Editing a nanobody against Shewanella TusB

The surface this nanobody covers on TusB, a sulfurtransferase complex subunit from Shewanella, is a largely hydrophobic helix face with neighbouring strands and loops. All structures and outcomes here come from computation, not experiment.

The target sequence: MILHTIQTSPAKGNRLALCLRFMREQDSLLLLGDGINSLLSPQIKQQLSNTTLYLLQDDVNARGLANALMQYDMISYEDFVALTISHNKVINW

The starting nanobody: QVQLQESGGGLVQAGGSLRLSCAASGRTDILAATGWFRQAPGKEREFVAAVITSSGSTYYADSVKGRFTISRDNAKNTVFLQMNSLKPEDTAVYYCAGLVLLIGPDVLINFYYWGKGTQVTVSS

Computed backbone of the complex, before any changes:
Amino acid sequence: MILHTIQTSPAKGNRLALCLRFMREQDSLLLLGDGINSLLSPQIKQQLSNTTLYLLQDDVNARGLANALMQYDMISYEDFVALTISHNKVINW
Amino acid sequence: QVQLQESGGGLVQAGGSLRLSCAASGRTDILAATGWFRQAPGKEREFVAAVITSSGSTYYADSVKGRFTISRDNAKNTVFLQMNSLKPEDTAVYYCAGLVLLIGPDVLINFYYWGKGTQVTVSS
């Protein structure tokens, strides 16, 4: 069980596409930083519809996207620590 | 730097109890969580229990829930693992671990500090 993290915008390359090819069904994805902006694309929203997905709440709030992304599971830093402990590995893309 | 020193391991009969201690020293303020992992011969290291530094929330592997209790003495920077109802499959080297989780502008840093480990042997 791997926790995958993406901190960069989708405009900066194909890290999300590579991540999704590597992810297994039991894995989780955390978007943080500019990675939050990935969810402004309807195509990316659909690609992530079957993914266990978390957003770092502080980064959503910093970008003013709390209302636009309220359907998603937003987590605190403490929740991120707990996720790190509960997964066998963390891969930062 | 963080240093982690385990103590309390030993030999015990099945059904018995042991209490492990982990004393942390150095830059302990950077630890997001402190806890225990274990490694049996020929197996991968596995998570046992942890306590979150900021909240005191505790987490356990399913295999130890109800038998093991993690606690922290804030005054001494010490974390304890009370192990009850021990089974032969609990036999392993137990490692204290301290998690660093830092979010930088262009980098995410996550890694563990590890103690040297203490042997726990449960005989049938």

Numbering is sequential along each chain, not by an antibody scheme. The target helix runs through Y77 to I85, beside strand residues T5, V90 and N92 and loop residues Q7 and L32. The nanobody's CDR1 and CDR2 loops and framework meet the helix, while CDR3 spans helix and strands. Each step edits the best design so far, the incumbent.

Step 1 makes the CDR3 edits L101Y and L108F, and the predicted change in binding is a large decrease. In the incumbent, L101 lies against target Y77, F80 and V81, and L108 against T5, F80 and N92. The variant cannot be placed reliably. Aromatic rings may be too bulky here, though either edit could be responsible.

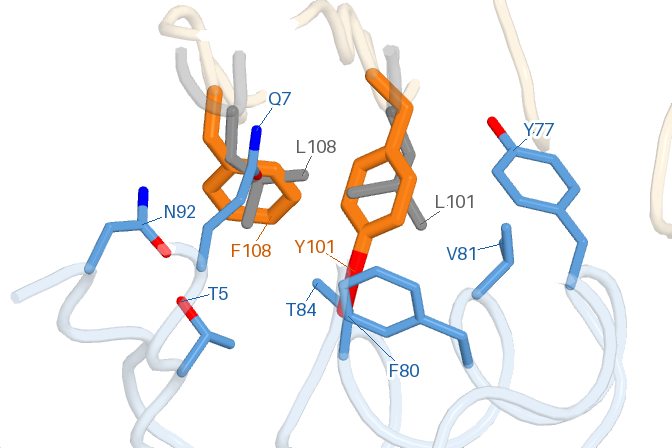
L101Y and L108F near target Y77, F80 and N92, with old side chains gray, new ones orange and target residues blue. Only one of the repeated predictions is pictured each time, with dashes for its possible hydrogen bonds; a bond that most other predictions lack is treated as absent in the text.

In step 2, the effect of L101M and N110M on predicted binding is negative. M101 keeps the leucine's contacts and adds target T84. M110 keeps target V90 and adds F80 and T84, but gives up the asparagine's hydrogen bond to N92. Binder L108 also loses its backbone hydrogen bond to N92, and I103 leaves target L32. The added packing apparently does not compensate.

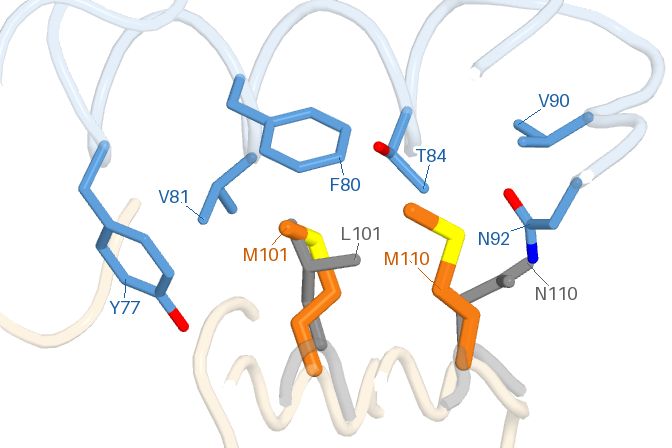
L101M and N110M beside target F80, T84, V90 and N92.

Step 3's variant, I52V with L101I, shows poorer predicted binding. Shortening CDR2 residue 52 leaves it only grazing target E78 and V81. I101 retains target F80 and V81 but loses both packing and a backbone hydrogen bond with Y77, and nearby CDR3 contacts shift. Branching close to the backbone may suit position 101 poorly.

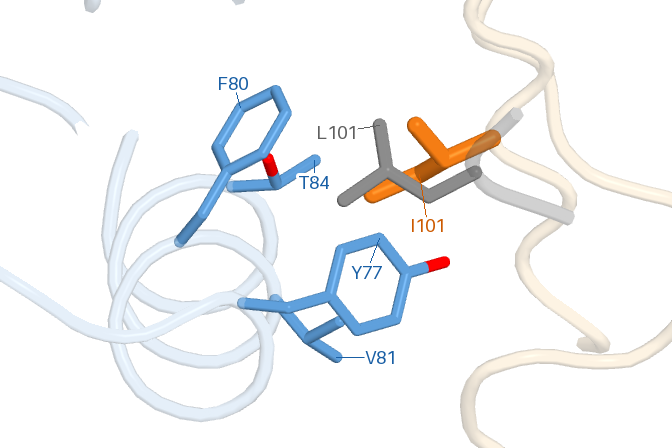
L101I beside target Y77, F80 and V81.

Step 4 tries I52G with N110Y, and the computed verdict is beneficial. G52 gives up steady contact with target E78 and V81, while binder S55 gains packing against E78 and Y59 against target I85. Y110 trades the hydrogen bond to target N92 for contact with T84 as well as V90, and binder L108 loses its backbone bond to N92. The ring may cover this patch better, or glycine may let CDR2 settle. Both edits carry forward.

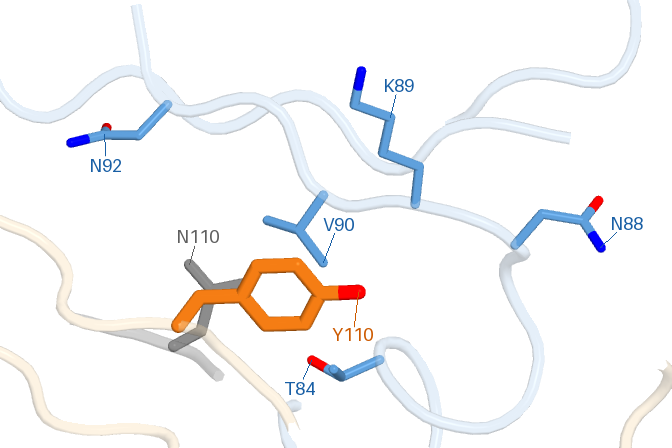
N110Y beside target T84, V90 and N92.

For step 5, A33T with Y59R, the predicted change in binding is a decrease. CDR1 residue 33 only brushes target V81 and I85 in either form. In CDR2, Y59 rests on target A82 and I85, whereas arginine keeps only A82, and binder L99 loses target T84. A charged side chain seems a poor cover for this nonpolar patch.

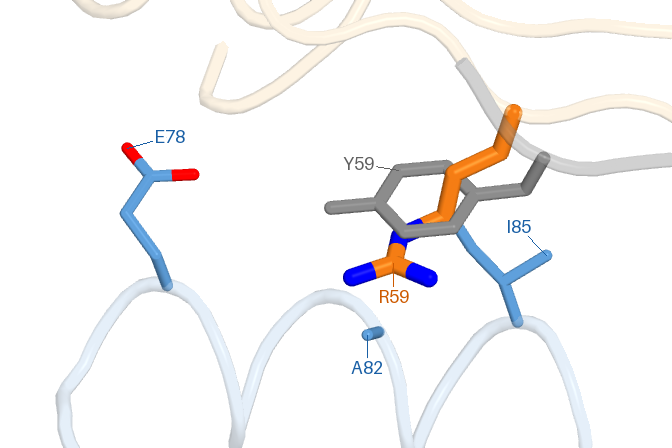
Y59R beside target E78, A82 and I85.

In step 6, the effect of I103H and V107W on modelled binding is strongly negative. I103 in CDR3 nestles among target L32, Y77 and F80, but histidine reaches only Y77. V107 skims target Q7 and N92, and tryptophan finds no stable contact. Putting a polar ring into a hydrophobic cluster is the likelier cost.

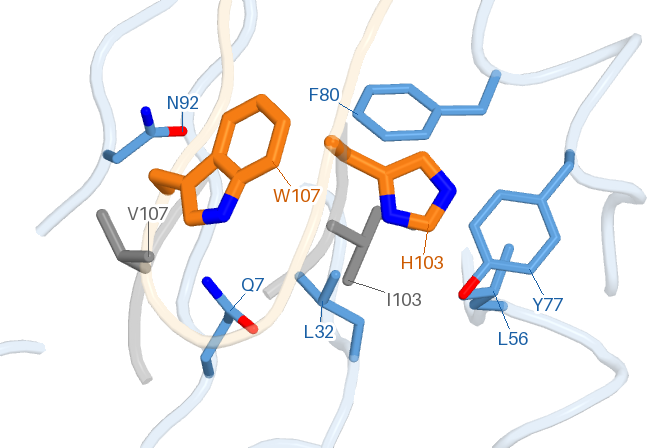
I103H and V107W near target Q7, L32, Y77 and F80.

Step 7's variant, Y59F with L101F, shows far poorer predicted binding. Y59 covers target A82 and I85 in the incumbent, and L101 covers Y77, F80 and V81, but the variant yields no dependable structure for comparison. As in step 1, a ring at position 101 is a suspect.

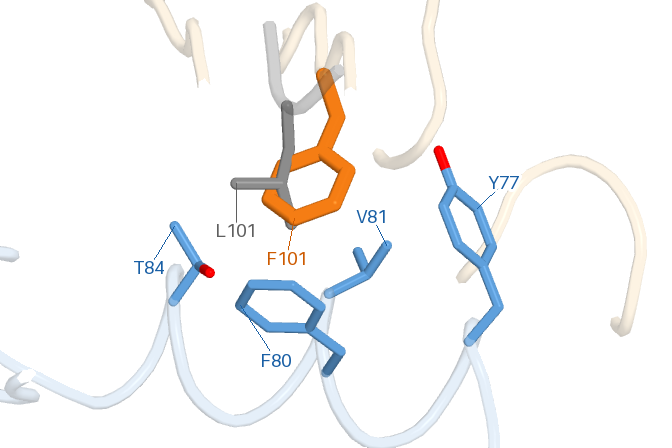
L101F beside target Y77, F80 and V81.

Step 8 pairs Y59F with D106E, and the computed verdict is inconsequential. Phenylalanine covers target A82 and I85 as tyrosine does, and CDR3 residue 106 still hardly reaches target Q7. The tyrosine hydroxyl looks dispensable, which points to L101F as the problem in step 7. The incumbent stays.

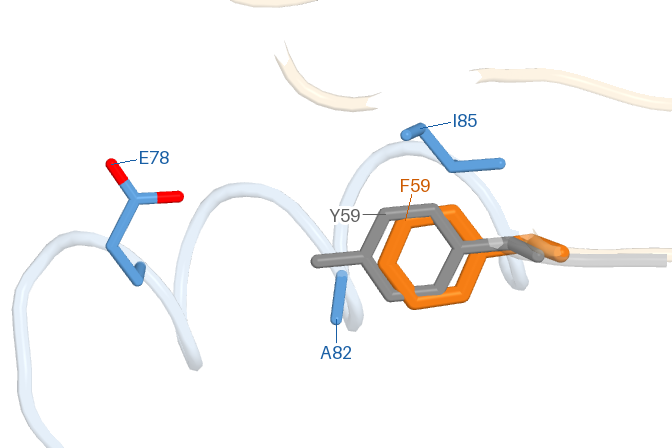
Y59F beside target E78, A82 and I85.

For step 9, S57Q with L108R, predicted binding falls steeply. S57 in CDR2 has only a marginal contact with target E78, while L108 sits against target T5, F80 and N92. No convincing arrangement emerges for the variant, perhaps because a long, charged arginine fits badly beside F80.

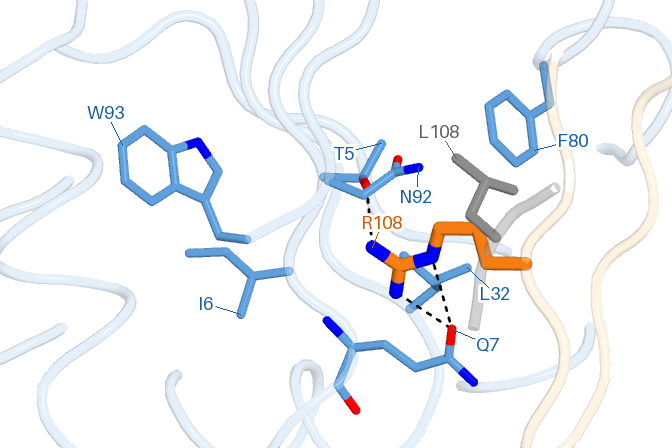
L108R beside target T5, F80 and N92.

In step 10, the effect of Y110N and F111Y on predicted binding is negative. Asparagine keeps target V90 and recovers its hydrogen bond to N92, but loses T84. Binder residue 111 has no lasting target contact either way. This suggests that tyrosine's packing is worth more than the hydrogen bond, although F111Y could act indirectly.

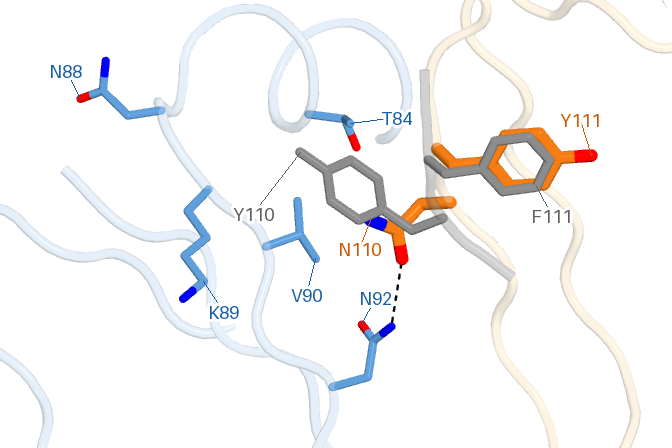
Y110N and F111Y near target T84, V90 and N92.

Step 11's variant, L99A with Y110N, shows much poorer predicted binding. Both L99 and Y110 in CDR3 press on target T84, and with both made smaller, the nanobody's position becomes uncertain. The drop exceeds that in step 10, suggesting that the bulk of L99 matters.

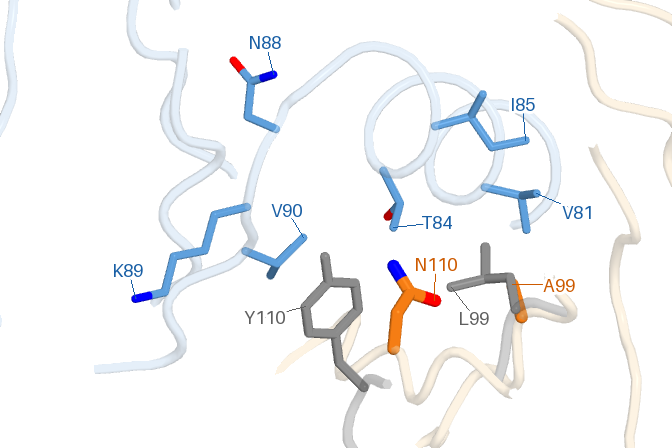
Y110N and L99A, overlaid on the earlier design's pose, near target T84, I85 and V90.

Step 12 tries Y59L with V107N, and the prediction is favorable. Leucine keeps the tyrosine's contacts with target A82 and I85, residue 107 stays at the fringe of target Q7 and N92, and binder L99 gains I85. A compact hydrophobic side chain may let the helix sit more snugly, but neither edit is tested alone. Both join the incumbent.

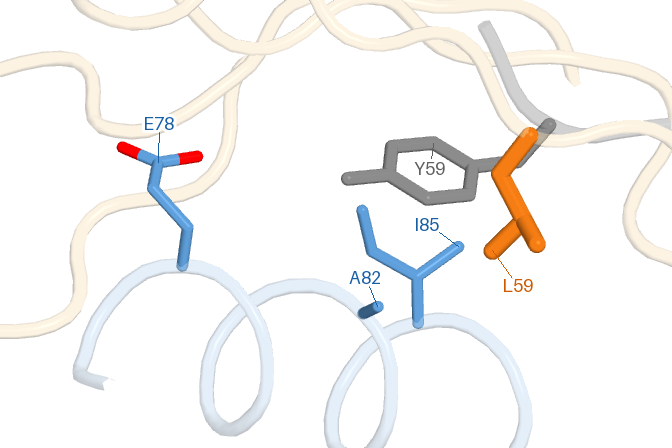
Y59L beside target E78, A82 and I85.

For step 13, A32M with A50E, the predicted change in binding is a large decrease. A32 in CDR1 touches target V81, and A50 in CDR2 touches target I85. The variant has no trustworthy placement. These alanines probably sit too close to the helix to allow longer side chains, and glutamate would also bring charge against a nonpolar residue.

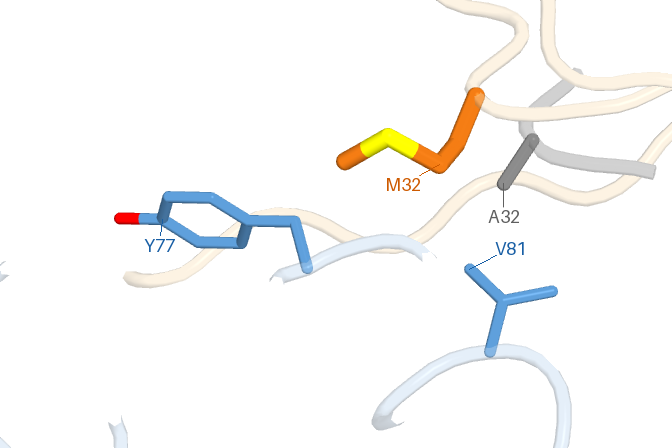
A32M beside target Y77 and V81.

In step 14, the effect of A32Y and Y112E on modelled binding is strongly negative. Tyrosine replaces the small contact with target V81, and glutamate replaces a CDR3 ring that lightly meets target T84 and I85. The new contacts cannot be established. Crowding at position 32 would agree with step 13, but Y112E may contribute too.

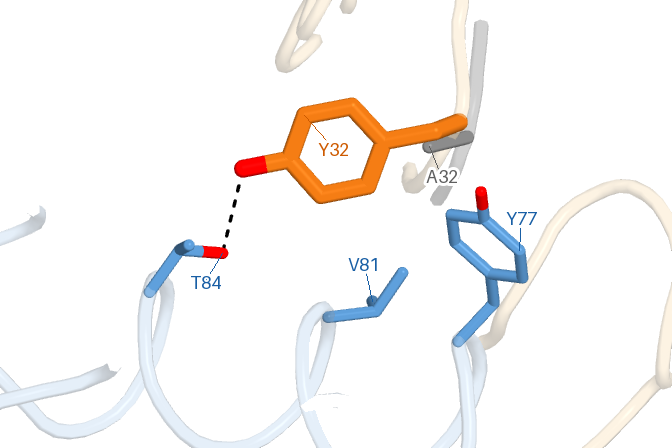
A32Y beside target Y77, V81 and T84.

Step 15's variant, I103L with L108Y, shows far poorer predicted binding. L103 holds target Y77 and F80 but loses L32. Y108 keeps target F80 and N92 and adds packing and a hydrogen bond with T5. Extra contacts are thus no guarantee of improvement. Losing L32, as in steps 2 and 6, may be costly, as may accommodating a ring at 108.

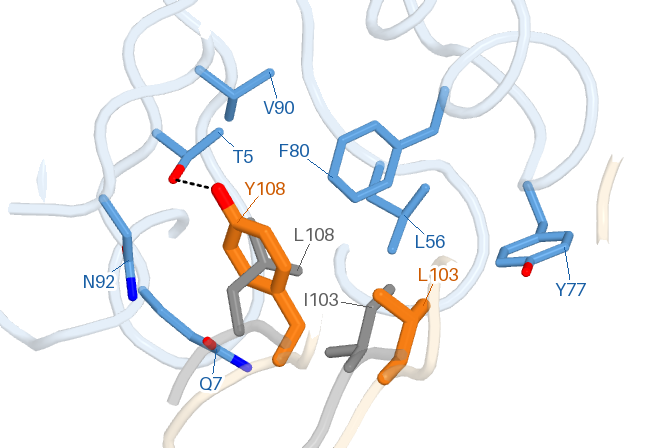
L108Y and I103L near target T5, Y77, F80 and N92.

Step 16 combines P105L with Y112F, and the computed verdict is severely detrimental. CDR3 residue 105 only grazes target Q7 before and after, while F112 loses the tyrosine's faint contact with target T84 and I85. T84 also exchanges binder L99 for L101 as a partner. These small shifts do not explain so large a drop, though proline may help shape the loop.

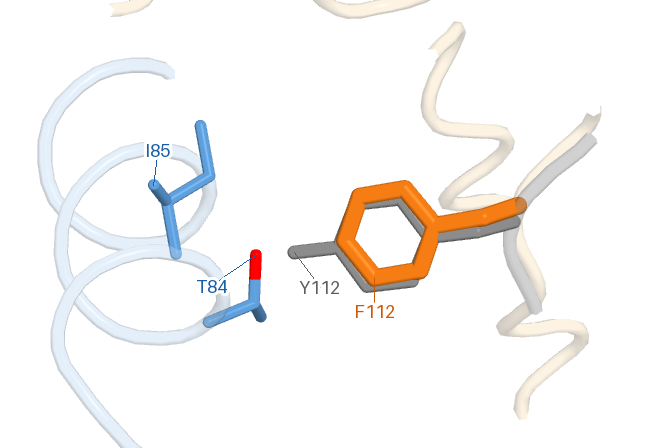
Y112F beside target T84 and I85.

For step 17, N107Q with Y112M, predicted binding drops sharply. Residue 107 remains peripheral to target Q7 and N92, M112 loses the light touch on target T84 and I85, and binder L59 comes off I85. Every variant replacing Y112 fares badly, so it may support the interface indirectly, but each also carries another edit.

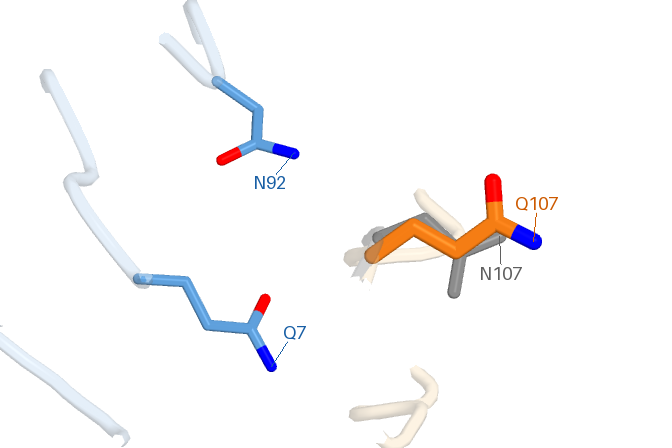
N107Q beside target Q7 and N92.

The best design overall is the incumbent from step 12, carrying I52G, Y59L, V107N and N110Y. It is predicted to bind better than the start, with a confidently modelled interface.

Its sequence: QVQLQESGGGLVQAGGSLRLSCAASGRTDILAATGWFRQAPGKEREFVAAVGTSSGSTLYADSVKGRFTISRDNAKNTVFLQMNSLKPEDTAVYYCAGLVLLIGPDNLIYFYYWGKGTQVTVSS

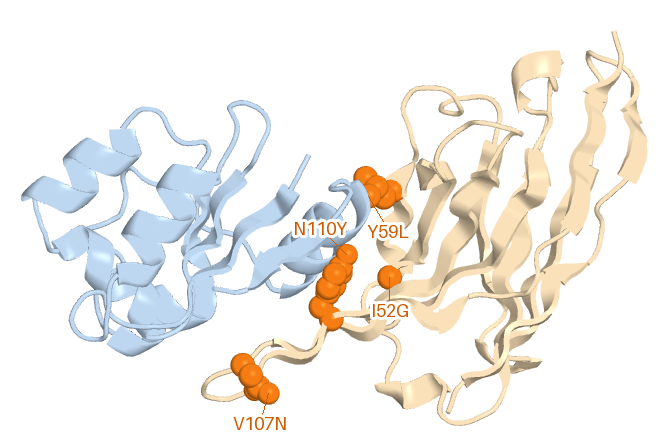
The whole final complex, with TusB pale blue, the nanobody pale orange and side chains that differ from the start as orange spheres.

The predictions favor closely fitted hydrophobic cover for the TusB helix. On the binder, that means small alanines at 32 and 50 facing target V81 and I85, framework F47 on I85, a nonpolar side chain such as leucine at 59 over A82 and I85, and L99 against T84 and I85. Binder L101, I103 and L108 surround target F80, with I103 also reaching L32, and tyrosine at 110 spans target T84 and V90. Hydrogen bonds complete the fit, from binder S55 to target E78 and through backbone links from L101 to target Y77 and G104 to target Q7.

Because the edits come in pairs, the cautions are inferences. The predictions favor avoiding rings at binder positions 101 and 108, bulk at 32, and charged or polar replacements at 50, 59, 103 and 108. They also favor keeping the exact branching of L101 and I103, and leaving P105 and Y112 in place despite their slight contact with the target.